The target is an ABC transporter ATP-binding protein from Streptococcus pneumoniae.

Target sequence: MATFIGRTNIIPANLEKRSDGAYIVFSDGYALRMPALDQVEEQAIHVSIRPEEFIKDESGDIEGTISDSVYLGLNTEYFIETGFASKIQVSEESTFEEELQKGNRIRLRINTQKLNIFSADGSQNLIKGVNHGM

Starting binder sequence: HHFFSRRERRRLMRRLRREFREFRRMMGGYEDEEDEDLLIQLFAIRLEHKGDYELLRFLKELYQ

Structure prediction before any mutation:
Amino acid sequence: MATFIGRTNIIPANLEKRSDGAYIVFSDGYALRMPALDQVEEQAIHVSIRPEEFIKDESGDIEGTISDSVYLGLNTEYFIETGFASKIQVSEESTFEEELQKGNRIRLRINTQKLNIFSADGSQNLIKGVNHGM
Amino acid sequence: HHFFSRRERRRLMRRLRREFREFRRMMGGYEDEEDEDLLIQLFAIRLEHKGDYELLRFLKELYQ
Repeated sequence: MATFIGRTNIIPANLEKRSDGAYIVFSDGYALRMPALDQVEEQAIHVSIRPEEFIKDESGDIEGTISDSVYLGLNTEYFIETGFASKIQVSEESTFEEELQKGNRIRLRINTQKLNIFSADGSQNLIKGVNHGM
Repeated sequence: HHFFSRRERRRLMRRLRREFREFRRMMGGYEDEEDEDLLIQLFAIRLEHKGDYELLRFLKELYQ
């Protein structure tokens, strides 16, 4: 029996304040503007990103290398190495077209509308005082 | 590589249930089944942050 620990990617990062507001800054310097964090003080954080919120995009700002893939029927799951995290899980709908293989390069973007940002100790959601999706 | 005895597992399971239930209540708003995996991972982060390595190791063994 295979037992899941969890599918959500949780990646350490820092909340930084720059001239135009708050940014999530990952370990390799990759940075995302996050207006929702403009009123939150600088601190170490954990960024929660579901596999389907990493989106394959040829013009994306994240470059990675596929280290493994798992065909699950309607979806294919990839494990990807990036500059800021190892073995991130990425999910996309399966297609009839060629599937990416181990060693292939891939470009991604993050759906920043669907992130959760947690405090360093994991106990506070820093952007969901109102835990209500629309 | 270290195994927990049967007595240790009972003690740790009771503690885990109590502490996770309290953590879940403190977090609030994460009630869907999809959120369970997130809550477990956040709980592990909290245990590590607190230095509770015995309970953290036990949690990891349950979900490995």

All structures and binding effects described here are computed predictions, not measurements.

## Candidate 1: position 38

We swap L to E at position 38, in the binder's second helix. Taken alone, this variant is predicted to bind about as tightly as the incumbent, our starting design. L38 packs on target F118; E38 keeps that contact and adds hydrogen bonds to target S48 and N116. However, binder Y30 loses its hydrogen bond to target N125, so gains and losses may cancel. We keep L38.

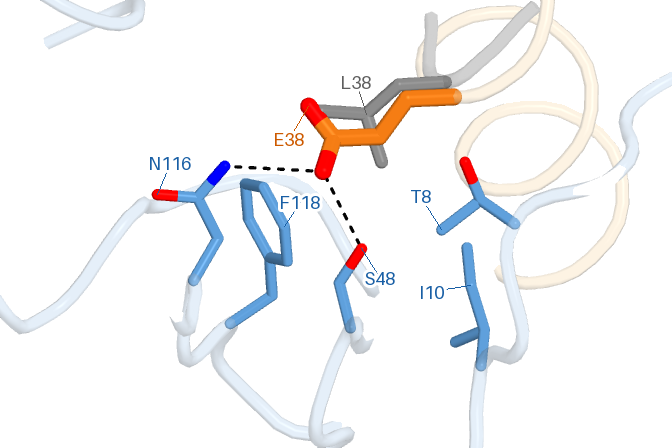
L to E at position 38 near target S48, N116 and F118, with the old side chain gray, the new one orange and target residues blue. Dashes in these pictures mark polar contacts in a single prediction; the discussion ignores those that don't recur across predictions.

## Candidate 2: positions 30 and 46

We swap Y to K at position 30, in a loop, and R to E at 46, in the second helix. Set against the incumbent, this variant is a weaker predicted binder. No reliable pose emerges. The swaps remove an aromatic ring from target F118 and turn the salt-bridge partner of target D121 into a like charge. Either could hurt, and neither is kept.

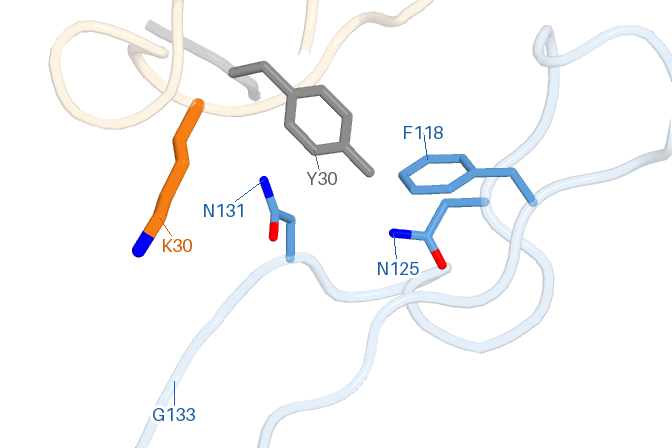
Y to K at position 30, laid onto the earlier design's pose, near target F118 and N125.

## Candidate 3: position 49

The H to N swap at position 49, in the second helix, is set against the incumbent, and its predicted binding is inferior. H49 packs on target D121, and the smaller amide may not replace that ring, though the variant's placement is too uncertain to tell. H49 stays.

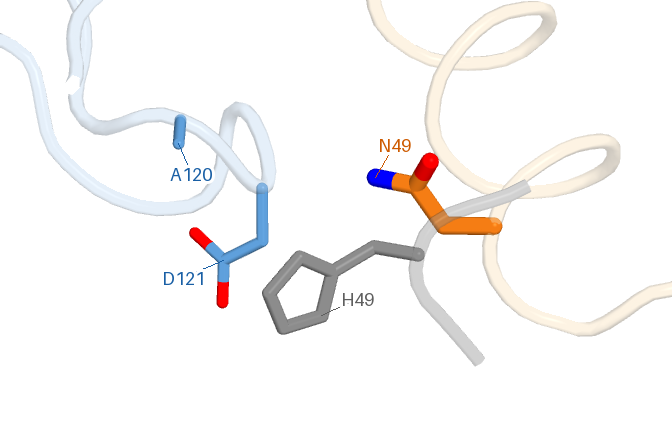
H to N at position 49, beside target A120 and D121.

## Candidate 4: positions 37 and 38

We swap D to K at position 37 and L to R at 38. This variant is expected to bind far less tightly than the incumbent. The original residues touch target G6 and F118, respectively; their replacements yield no dependable pose. Added positive charge near target R7 and R50 is a plausible cause. We discard both swaps.

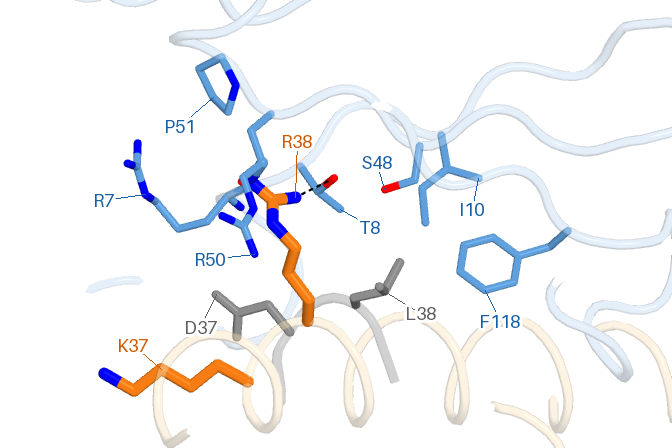
D to K at position 37 and L to R at 38, near target R7, R50 and F118.

## Candidate 5: position 42

The L to W variant at position 42, in the second helix, is a roughly equivalent binder to the incumbent by prediction. L42 packs on target F118 and G122. Tryptophan also reaches target Q124, N125 and V130 and hydrogen-bonds to the G122 backbone. But the binder shifts, and its M27 and Y30 lose contacts, which may offset the extra reach. L42 stays.

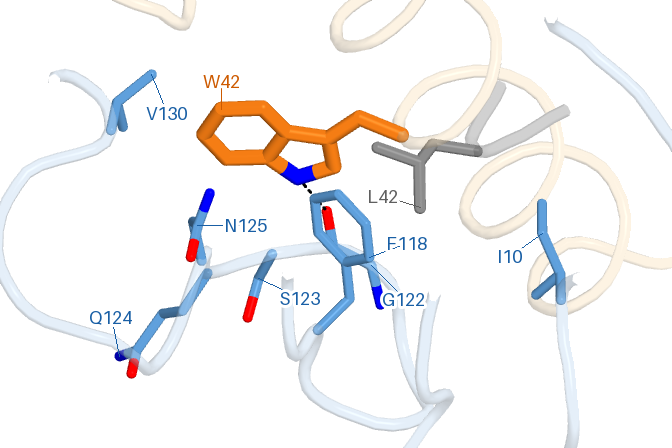
L to W at position 42, among target F118, G122, Q124, N125 and V130.

## Candidate 6: position 42

The L to M swap at position 42 is set against the incumbent, and its predicted binding is superior. Methionine retains target F118 and G122 and extends along S123, Q124 and N125. The pose shifts, and binder D37 gains a salt bridge to target R50, although binder Y30 loses its hydrogen bond. A flexible hydrophobic chain may follow this target loop more comfortably than a rigid ring. M42 enters the incumbent.

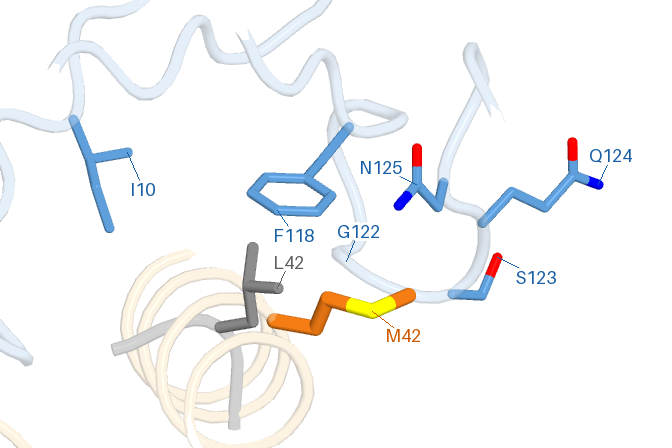
L to M at position 42, beside target F118 and the G122 to N125 loop.

## Candidate 7: positions 27 and 38

We swap M to L at position 27, in the first helix, and L to V at 38. This variant is predicted to bind more tightly than the incumbent. L27 preserves packing on target S123, while position 38 moves from target N116 to F118, a natural partner for valine. Binder M26 also reaches target S123, and binder Q41 hydrogen-bonds to the target G6 backbone. We cannot divide the credit, and both swaps carry forward.

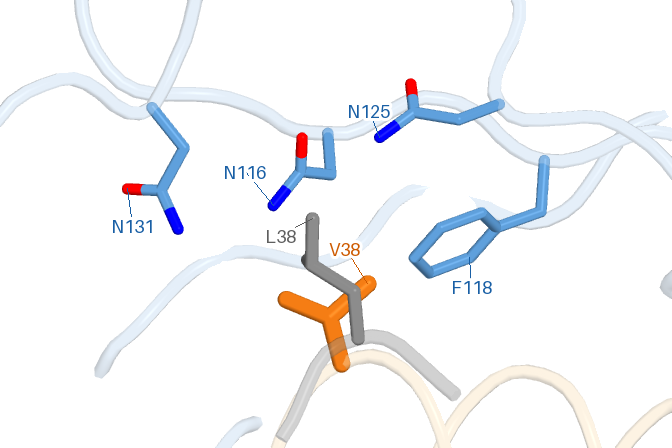
L to V at position 38, near target N116 and F118.

## Candidate 8: positions 27, 40, 42 and 46

We swap L to E at position 27, I to K at 40, M to I at 42 and R to E at 46. Set against the incumbent, this variant is a far weaker predicted binder. It has no trustworthy pose. Charges replace the hydrophobic groups that meet target S123 and I5, and E46 may repel target D121. No single swap can be blamed, and none is kept.

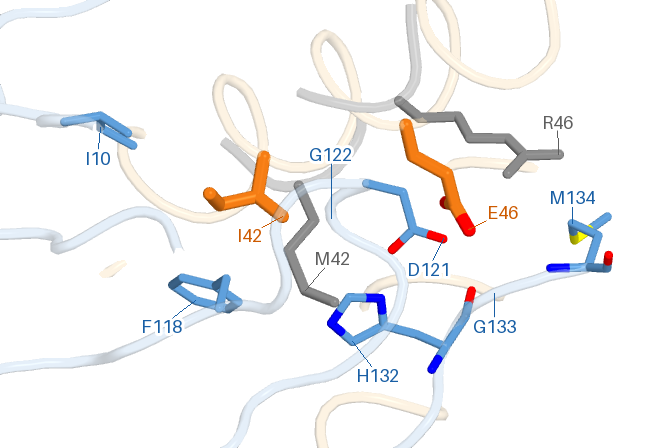
M to I at position 42 and R to E at 46, near target I10, F118, D121 and G122.

## Candidate 9: positions 38, 42, 46 and 64

We swap V to E at position 38, M to I at 42, R to F at 46 and Q to M at 64, the binder's C-terminus. Against the incumbent, predicted binding is superior.

E38 adds hydrogen bonds to target S48 and N116 while its carbon stem packs on F118. I42 trades target S123 and Q124 for I10, keeping F118 and G122. F46 packs on target S123, replacing an arginine that was hardly engaged, and M64 only grazes target F4. In the shifted pose, binder D37 and Q41 hydrogen-bond to the target T8 backbone.

All four swaps carry forward. Recall that E38 alone made no clear difference to the starting design, so its value may depend on its neighbors.

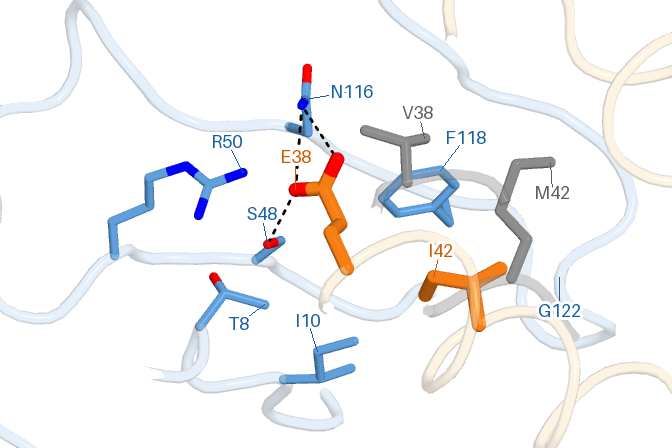
V to E at position 38 and M to I at 42, near target I10, S48, N116 and F118.

## Candidate 10: positions 27, 38, 42 and 46

We swap L to M at position 27, E to L at 38, I to L at 42 and F to R at 46. This variant is computed to bind far less tightly than the incumbent. It restores the starting sequence except for M64, so that residue alone is evidently not enough. R46 regains its salt bridge to target D121, but L38 cannot hydrogen-bond to target S48 or N116, and binder D37 exchanges target R50 for R7. The incumbent stands.

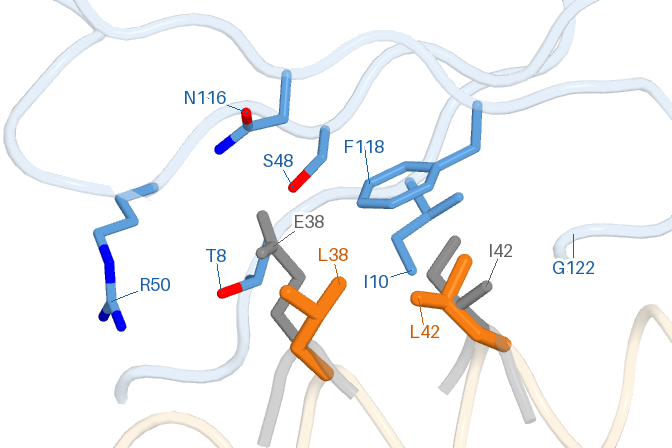
E to L at position 38 and I to L at 42, near target I10, S48, N116 and F118.

## Candidate 11: positions 30, 37, 38 and 42

We swap Y to F at position 30, D to K at 37, E to R at 38 and I to V at 42. Set against the incumbent, this variant is a far weaker predicted binder. F30 still packs on target F118, but K37 forfeits the salt bridge to target R50, and V42 no longer reaches target I10. In the shifted pose, R38 pairs with target E52 yet lies close to R50. The charge reversals are plausible culprits, and we keep nothing.

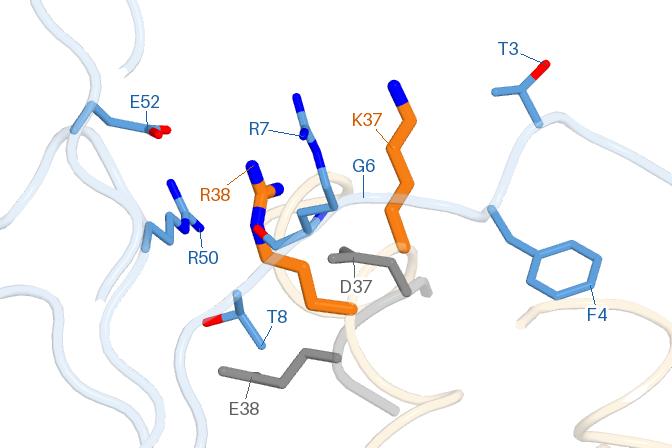
D to K at position 37 and E to R at 38, near target R7, T8, R50 and E52.

## Candidate 12: positions 27 and 35

We swap L to A at position 27 and D to E at 35, in the second helix. Against the incumbent, predicted binding is far inferior. Alanine gives up the packing on target Q124, and E35 merely brushes target R50, where D35 forms a salt bridge. Binder D37 also loses its bond to the target T8 backbone. Preserving charge need not preserve geometry. Both swaps are dropped.

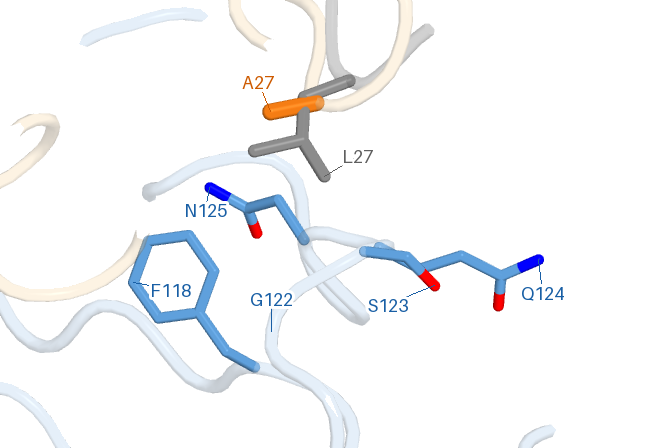
L to A at position 27, beside target S123, Q124 and N125.

## Candidate 13: positions 27 and 42

We swap L to Q at position 27 and I to L at 42. This variant is expected to bind less tightly than the incumbent. Q27 replaces packing on target Q124 with hydrogen bonds to the G122 and S123 backbone, while L42 loses target G122. Binder M26 leaves target S123, and binder D37 leaves target R50. The new polar bonds apparently do not repay these losses, and the incumbent stays.

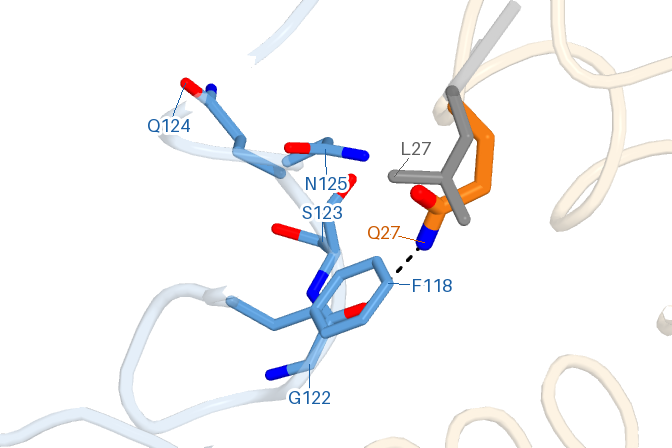
L to Q at position 27, beside target G122, S123 and Q124.

## Candidate 14: positions 26 and 38

We swap M to R at position 26, in the first helix, and E to Y at 38. Set against the incumbent, this variant is a far weaker predicted binder. R26 abandons target S123. Tyrosine still hydrogen-bonds to target N116 but misses S48, and binder D37 loses its bonds to target T8 and R50, perhaps because the ring unsettles its neighbor. Neither swap is kept.

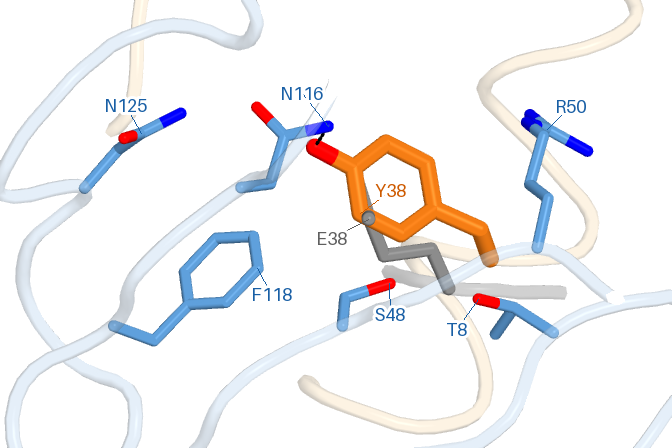
E to Y at position 38, near target T8, S48, N116 and F118.

## Candidate 15: positions 37 and 42

We swap D to E at position 37 and I to P at 42. Against the incumbent, predicted binding is far inferior. E37 holds none of aspartate's contacts with target R7, T8 and R50. Proline loses target I10 and, lacking a backbone NH, probably distorts the helix. The pose shifts, and binder D35 also parts from target R50. We reject the pair.

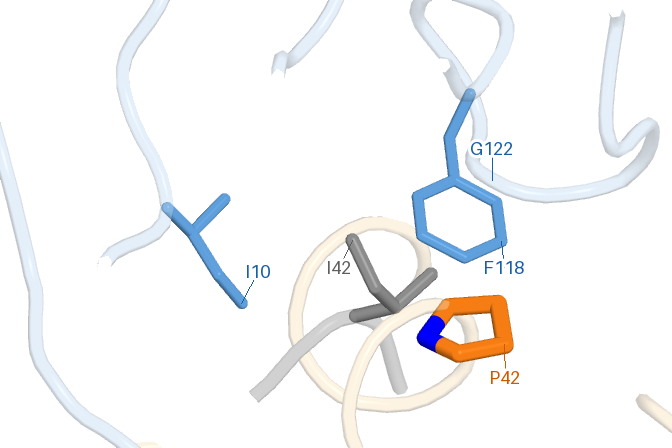
I to P at position 42, near target I10, F118 and G122.

## Candidate 16: positions 26, 35, 42 and 46

We swap M to K at position 26, D to F at 35, I to V at 42 and F to Y at 46. This variant is predicted to bind less tightly than the incumbent. K26 and F35 make no lasting contact, giving up target S123 and R50, and the shorter V42 misses target I10. Y46 retains target S123 and adds G122, but we cannot judge it separately. The incumbent holds.

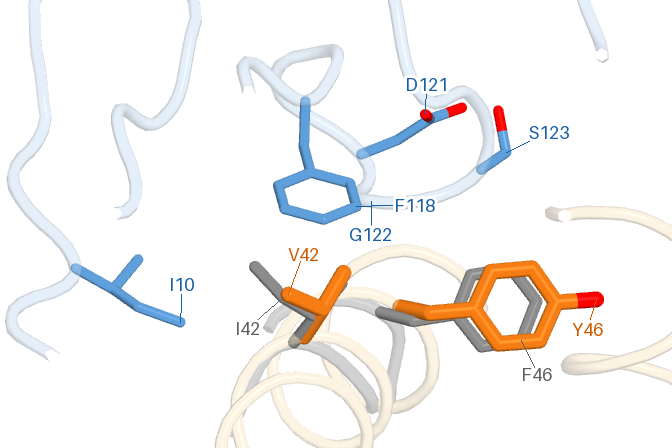
I to V at position 42 and F to Y at 46, near target I10, F118, G122 and S123.

## Candidate 17: positions 26, 38, 45 and 64

We swap M to L at position 26, E to Y at 38, I to M at 45 and M to A at 64. Set against the incumbent, this variant is a far weaker predicted binder. Its pose is too uncertain for contacts to explain the result. The swaps remove the carboxylate at target S48 and N116 and alter the side chains meeting target S123, H46 and F4. None carries forward.

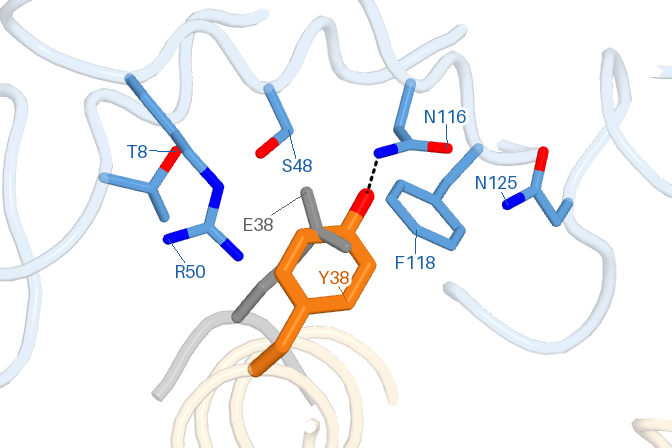
E to Y at position 38, with target S48, R50, N116 and F118.

## Candidate 18: position 38

The E to R swap at position 38 is set against the incumbent, and its predicted binding is far inferior. Arginine loses the hydrogen bonds to target S48 and N116 and the packing on F118, and brings positive charge close to R50. Binder D37 also lets go of the target T8 backbone. Repulsion and lost bonding probably both contribute. E38 stays.

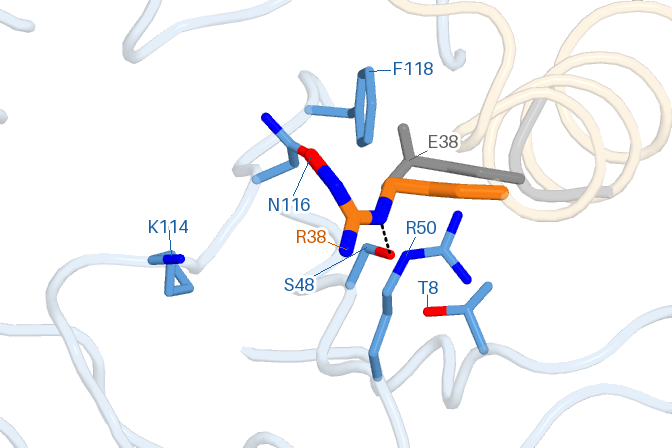
E to R at position 38, near target S48, R50, N116 and F118.

## Candidate 19: position 38

Taken alone, the E to F variant at position 38 is expected to bind far less tightly than the incumbent. Phenylalanine packs on target T8, N116 and F118, but its ring cannot supply glutamate's hydrogen bonds, and binder D37 again loses the target T8 backbone. This swap adds no positive charge, which suggests that polar bonding and fit matter in their own right. We retain E38.

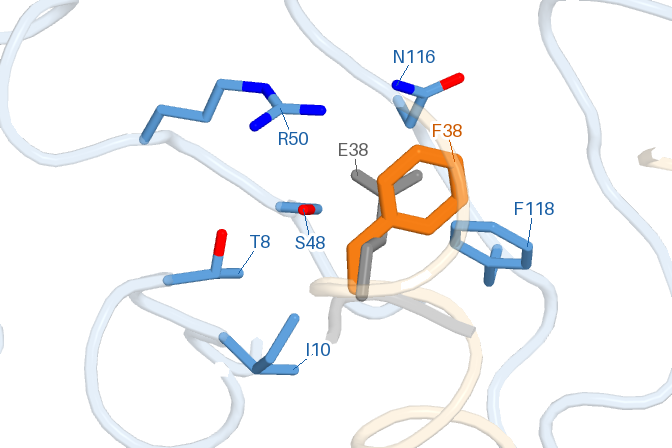
E to F at position 38, near target T8, S48, N116 and F118.

## What the target wants

The best design is candidate 9, predicted to bind far better than the start, with a confidently modelled interface. It carries L27, E38, I42, F46 and M64.

Final binder sequence: HHFFSRRERRRLMRRLRREFREFRRMLGGYEDEEDEDELIQIFAIFLEHKGDYELLRFLKELYM

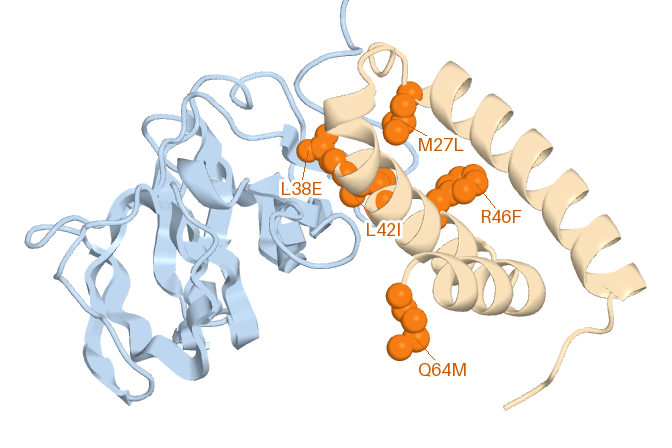
The final complex, with the target pale blue, the binder pale orange and side chains that differ from the start as orange spheres.

The predictions favor an acidic stretch on the binder's second helix. D35 and D37 pair with target R50, D37 and Q41 hydrogen-bond to the target T8 backbone, and E38 bonds to target S48 and N116. In this final setting, single swaps support glutamate at 38 over arginine or phenylalanine. The preference for short aspartates at 35 and 37 rests on combined swaps and is less certain.

Beside this polar patch, the predictions favor hydrophobic packing. Position 42 suits a medium-sized side chain, here isoleucine against target I10, F118 and G122. Binder Y30 also covers target F118, and binder I45 meets target H46. Binder F23, M26, L27 and F46 line the target loop from G122 to Q124, and binder H49 rests on target D121, where asparagine fares worse.

The predictions argue against positive charge at binder positions 37 and 38 and aromatic rings at 38. More tentatively, they disfavor glutamate at 46, proline at 42, and tiny, polar or charged replacements for M26 and L27. Extra contacts alone do not ensure tighter predicted binding, so judge each swap by what its neighbors lose as well.